The target is an N-acetyltransferase domain-containing protein from Bacillota, and the sequence used may be just one domain of it. The site spans helices, strands and loops, mixing aromatic and aliphatic side chains with charged ones. The binder is a nanobody.

Target sequence: MQISNKDILIRRATQHDATLLTTWWNDGKIMAHAGFPHGIHTSVEEVIQQLITDNKKRLIIEYQHQPIGEMCYFSHSSHCVEIGIKICVLNLQNHGLGKQALKLLISYLFSKGYKRIILSTDLSNKRAQHVYETLGFQIYDIQHDYWQDPQGQMHSAIFYELFPSTFISTKKL

Starting nanobody: EVQLVESGGGLVQTGDSLRLSCAASGSTILGYNNAWFRQAPGKQRELVARVMSFGIDIYADFAKVRFTISRDTAKQTVYLQMSSLRPEDTAVYYCAVPRLSQRYWGQGTQVTVSS

All structures and binding effects described here are computed, and none has been measured. Numbering is sequential along each chain and follows no antibody scheme. Edits are always in the nanobody, and the partners they touch are the target's. Each mutant is built on and compared with the reference, the best design so far.

We begin with Ile58Leu and Pro98Arg. Ile58, in CDR2, rests against target Phe36 and Ile40, and Pro98, in CDR3, against Tyr146. With both in place, the target is predicted to be engaged worse than by the reference. Leu58 keeps the same partners and Arg98 adds hydrogen bonds to the backbone of Asp145 and Tyr146, so the contacts don't explain the loss.

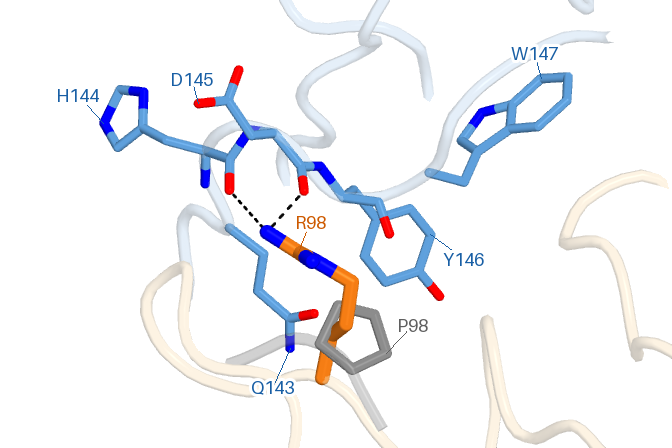
Pro98Arg, with the old side chain gray, the new one orange and target residues Gln143 to Trp147 blue. The close-ups each come from a single predicted structure, whose polar contacts are dashed; the text goes by what most predictions agree on, which may be fewer bonds.

Next come Gly55Val and Leu100Pro. Gly55 makes a backbone hydrogen bond to target Arg58, while Leu100 grazes Asp141 and Gln143. The predicted effect is weaker binding. Val55 keeps that bond and meets Trp25, Met31 and Ile40, but the nanobody shifts and gives up contacts with Tyr146, Trp147 and His144, which may outweigh the gain.

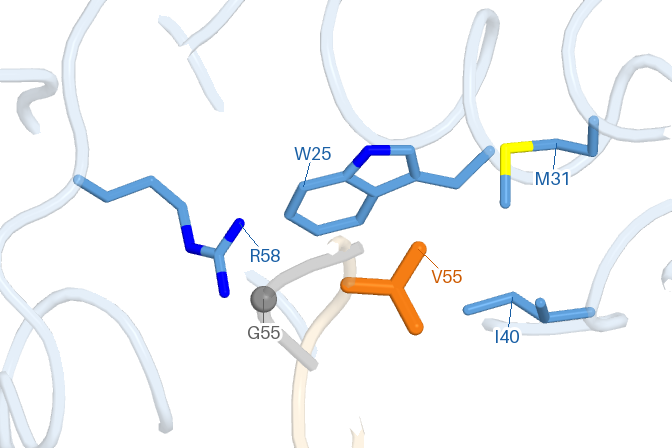
Gly55Val near target Trp25, Met31, Ile40 and Arg58, with the old binder laid onto the new pose.

Leu30Ile and Ser53Gln change a CDR1 leucine lying against target His76 and a serine that brushes Glu82, Ile83 and Ser120. Computed affinity holds steady, and the reference stays. The pose moves and Ile30 leaves His76, but new contacts elsewhere, including a salt bridge from binder Lys64 to Glu46, may compensate.

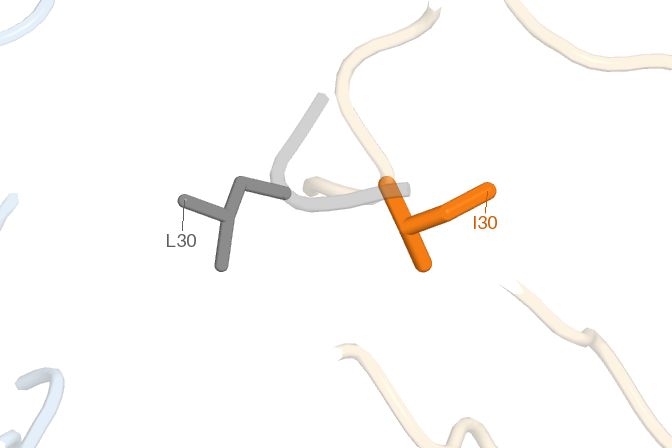
Leu30Ile, with the old binder laid onto the new pose and no target residue close enough to draw.

Ser53Val revisits that serine, alongside Asp57Glu. Asp57 forms a salt bridge with target Lys56 but sits near the like charge of Asp54. The modelled mutant engages the target about as well as the reference and is not kept. Glu57 preserves the bridge and reaches Gln50, while Val53 finds no steady partner, so both seem tolerated.

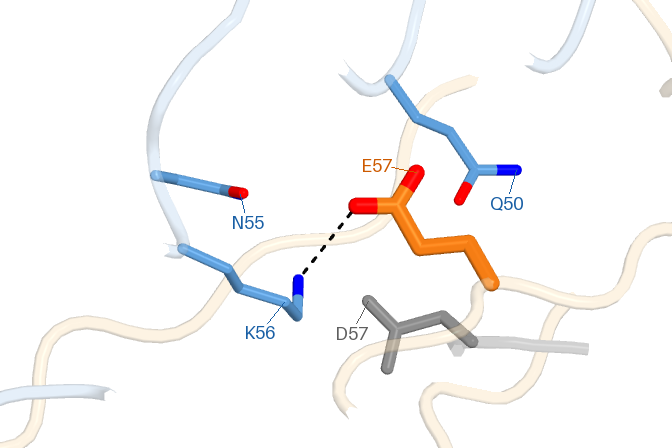
Asp57Glu beside target Gln50, Asn55 and Lys56.

Now take Tyr32Ile, Arg50Val, Phe54Trp and Asp57Tyr. Tyr32 touches target Glu82, Ser120 and Phe159, Arg50 touches Trp147, Phe54 meets Met31 and Ala34, and Asp57 pairs with Lys56. Binding is expected to weaken. Ile32 moves to Tyr146 and Trp54 keeps the old partners, but Val50 loses Trp147 and Tyr57 cannot form the salt bridge. Either loss could contribute.

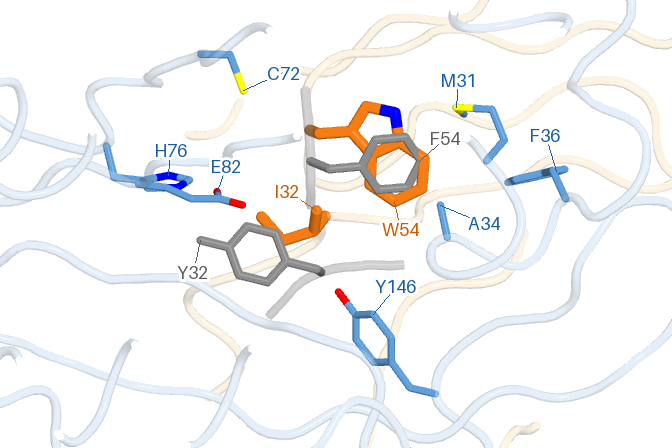
Phe54Trp and Tyr32Ile, with target residues including Met31, Ala34, Glu82 and Tyr146.

Another mutant combines Arg50Phe, Ile58Pro, Ser101Arg and Arg103Trp. Arg50 and Ile58 cover target Trp147, Phe36 and Ile40, Ser101 hydrogen-bonds to the His144 backbone, and Arg103 skims Tyr146 to Gln148. Predicted affinity declines sharply. The nanobody cannot be placed reliably, so backbone strain from the proline is only a guess.

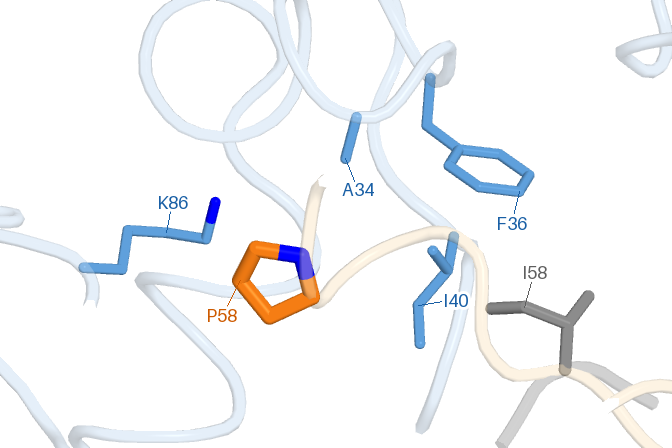
Ile58Pro laid onto the earlier pose, near target Ala34, Phe36, Ile40 and Lys86.

Ser53Glu, Phe54Trp, Pro98Phe and Leu100Phe enlarge the lightly engaged Ser53 and Leu100, along with Phe54 at target Met31 and Pro98 at Tyr146. With these in place, predicted engagement is far worse than the reference's. No trustworthy pose emerges, and perhaps the added bulk cannot be accommodated.

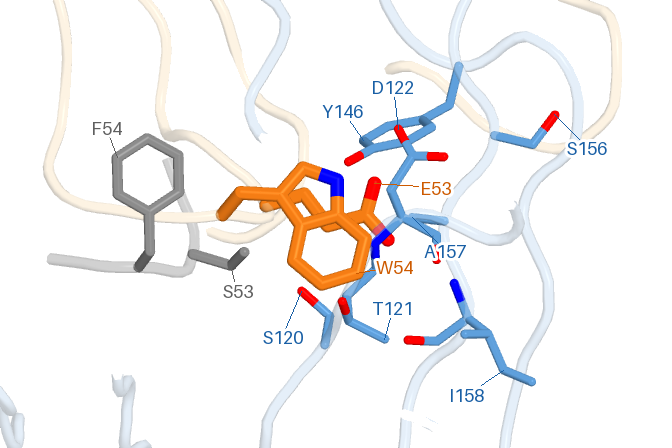
Phe54Trp and Ser53Glu laid onto the earlier pose, with target residues including Ser120, Asp122 and Tyr146.

Tyr32Ser and Ile56Val shrink the ring at target Glu82, Ser120 and Phe159 and the isoleucine at Trp25 and Met31. The computed effect is weaker binding. Ser32 hardly reaches its old partners, and Val56 trades Met31 for Ile40. Lost aromatic packing is a plausible cause.

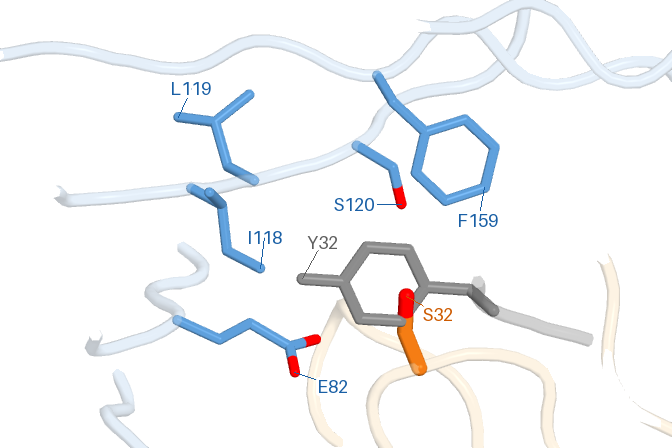
Tyr32Ser, with target residues including Glu82, Ser120 and Phe159.

Phe54His and Pro98Phe alter the contacts with target Met31 and Ala34, and with Tyr146, respectively. Modelled affinity falls steeply, and there is no dependable pose to inspect. Both mutants carrying Pro98Phe have fared this way, which casts suspicion on it without isolating it.

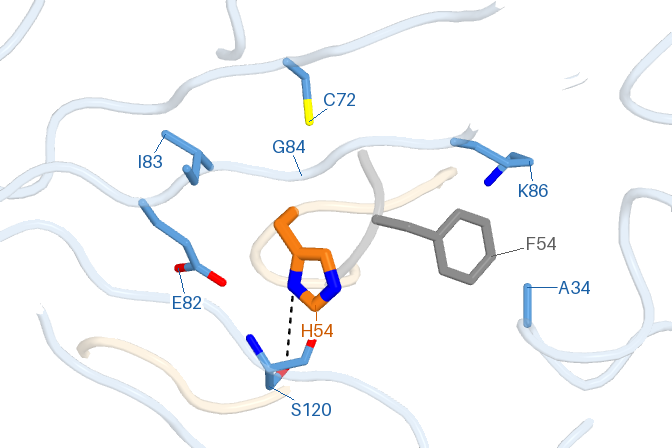
Phe54His among target residues including Ala34, Cys72, Glu82 and Lys86.

Tyr32Ala removes the ring from target Glu82, Ser120 and Phe159, while Arg103Phe replaces a marginal contact near Tyr146. The target is predicted to be engaged less well than by the reference. Phe103 gains Tyr146, but Ala32 offers only a backbone hydrogen bond to Glu82, again suggesting that the tyrosine matters.

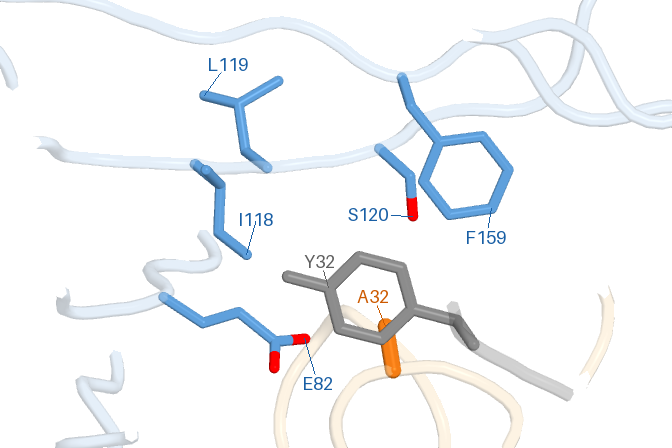
Tyr32Ala, with target residues including Glu82, Ser120 and Phe159.

Consider Ser53Glu, Gly55Asn, Ile56Met and Ser101His. Ser53 lies near target Glu82, Gly55 bonds to Arg58, Ile56 touches Trp25 and Met31, and Ser101 bonds to His144. Binding is expected to become much weaker. The pose is too uncertain to read, though a glutamate near Glu82 might be repelled, here and in the earlier Ser53Glu mutant.

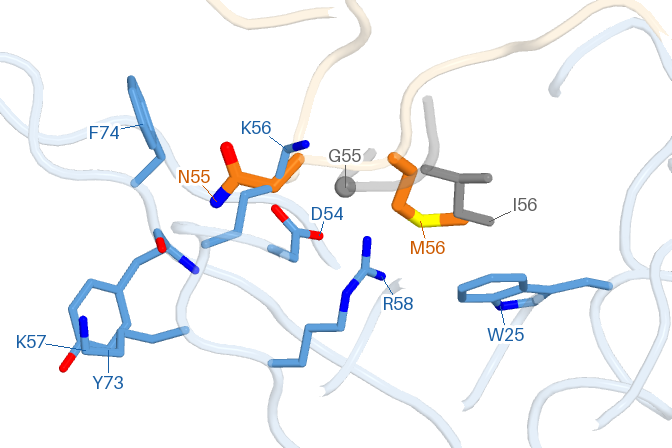
Ile56Met and Gly55Asn laid onto the earlier pose, with target residues including Trp25, Lys56 and Arg58.

Gly31Arg, Tyr32Met, Arg50Ile and Gly55His come together. Gly31 grazes target Phe159, which Tyr32 also contacts, while Arg50 touches Trp147 and Gly55 bonds to Arg58. Computed affinity drops a long way. In a shifted pose, Arg31 finds Tyr140 and Phe159, Met32 finds Tyr146, and His55 meets Met31 and Ala34. Neither Ile50 nor binder Met52 holds Trp147, which may be part of the cost.

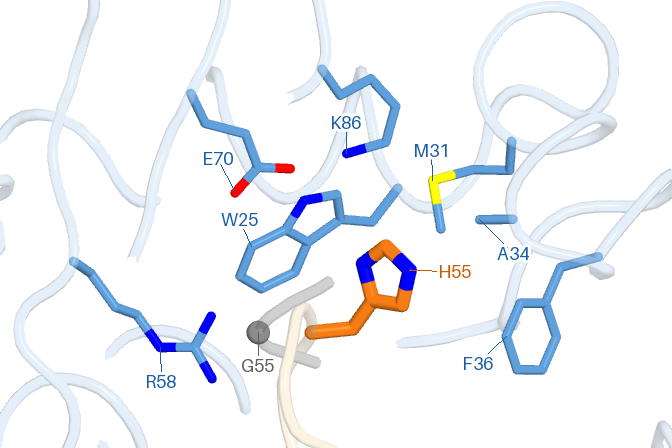
Gly55His among target residues including Trp25, Met31, Ala34 and Arg58.

Phe54Ala and Gly55Leu are now combined with Ile58Leu and Pro98Arg. Phe54 touches target Met31 and Ala34, Gly55 bonds to Arg58, Ile58 touches Phe36 and Ile40, and Pro98 touches Tyr146. With these in place, the target is predicted to be engaged better, and all four edits pass into the new reference.

Leu55 keeps the backbone bond and lies across the target's strands, at Glu70, Met71, Cys72, Gly84, Ile85 and Lys86. Ala54 touches Glu82 and makes a backbone hydrogen bond to Lys56. Leu58 retains Phe36, and Arg98 bonds to the Asp145 backbone. Those latter two edits were unfavorable as a pair, so the gain probably depends on positions 54 and 55. Removing the ring may let the neighboring leucine bury its nonpolar surface against the sheet, although neither edit is tested alone.

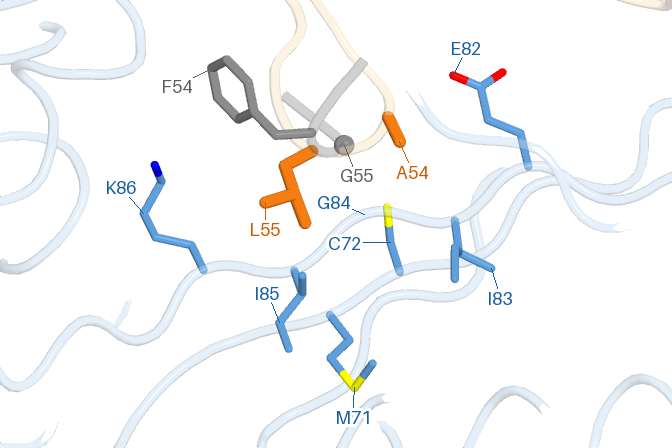
Gly55Leu and Phe54Ala, with target Met71, Cys72 and Glu82 to Lys86.

Ile56Met and Leu100Asn follow. In this reference, Ile56 touches target Met31 and Leu100 makes a backbone hydrogen bond to Gln143. The predicted effect is stronger binding, and this mutant becomes the reference. Met56 spans Met31, Phe36 and Ile40, while Asn100 adds a side-chain hydrogen bond to Gln143. A flexible nonpolar chain seems to suit the first patch and an amide the second, but the credit cannot be divided.

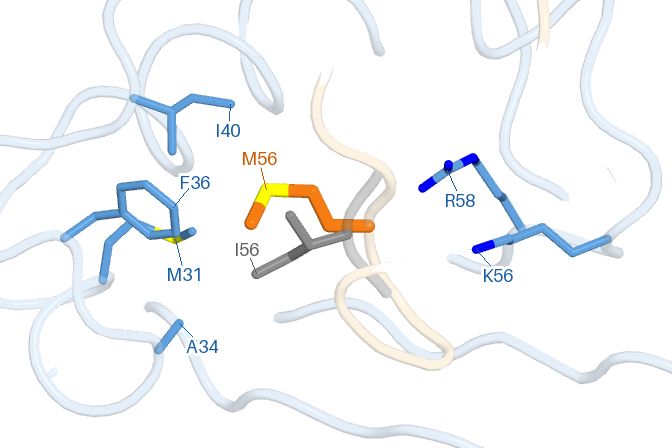
Ile56Met among target residues including Met31, Phe36 and Ile40.

Then come Tyr32Phe, Arg50Phe, Met56Asn and Ser101Glu. Tyr32 now touches target Tyr146 and Phe159, Arg50 grazes Gln148, Met56 covers its nonpolar patch, and Ser101 bonds to His144. Modelled affinity declines. Phe50 gains Trp147, but Phe32 has only a backbone bond to Tyr146, Asn56 retains just Ile40, and Glu101 sits near Asp145. Lost packing and charge repulsion could both contribute.

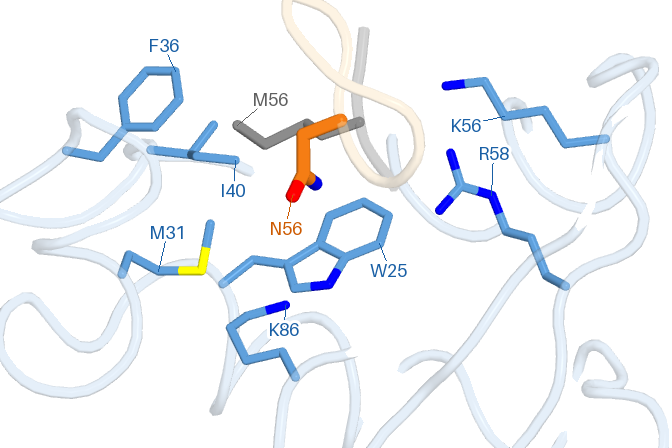
Met56Asn among target residues including Met31, Phe36 and Ile40.

Met52Ile and Arg99Val change a methionine against target Phe36 and Trp147 and an arginine that skims Gln143. Predicted engagement is about as good as the reference's, and neither edit is kept. Ile52 holds both rings and Val99 remains peripheral, suggesting that either nonpolar side chain serves at 52.

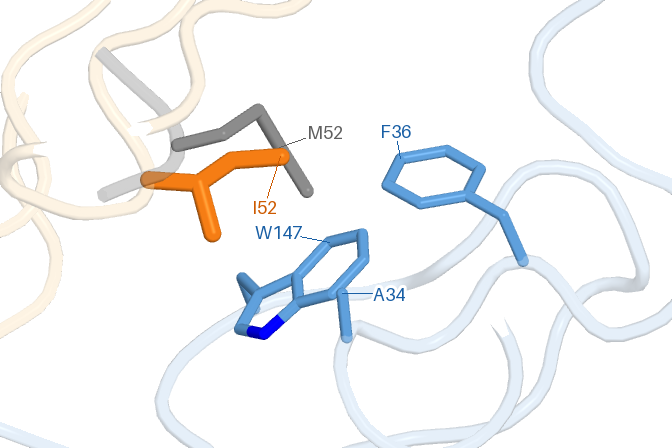
Met52Ile beside target Ala34, Phe36 and Trp147.

The best design overall carries Phe54Ala, Gly55Leu, Ile56Met, Ile58Leu, Pro98Arg and Leu100Asn. It is predicted to bind far better than the start, with a confidently modelled interface.

Final nanobody: EVQLVESGGGLVQTGDSLRLSCAASGSTILGYNNAWFRQAPGKQRELVARVMSALMDLYADFAKVRFTISRDTAKQTVYLQMSSLRPEDTAVYYCAVRRNSQRYWGQGTQVTVSS

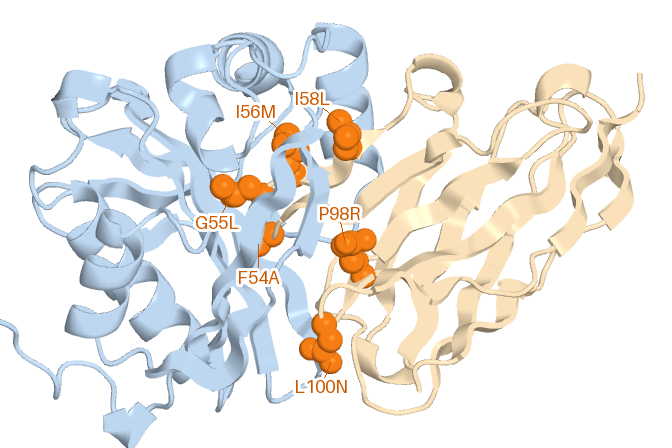
The final complex, with the target pale blue, the binder pale orange and side chains that differ from the start as orange spheres.

For this target, the predictions favor an interface built around CDR2: a small residue at 54 beside a leucine at 55 that lies on the strands, with backbone hydrogen bonds to target Lys56 and Arg58. Nonpolar side chains at binder 52, 56 and 58 cover target Met31, Phe36, Ile40 and Trp147, and an acid at 57 pairs with Lys56. Along the target's Gln143 to Tyr146 stretch, they favor hydrogen-bonding residues, here binder Asn33, Arg98, Asn100 and Ser101, with Tyr32 against target Tyr146 and Phe159. The framework contributes too, with Arg71 bridging to target Glu82 and Thr73 bonding to His76.

The predictions disfavor replacing binder Tyr32 or Arg50, and introducing glutamate at 53 or 101, asparagine at 56, proline at 58 or phenylalanine at 98. Valine, asparagine and histidine at 55 also fare poorly in mutants that retain Phe54. Each of these warnings comes from edits made in combination, so none is a verdict on a single residue.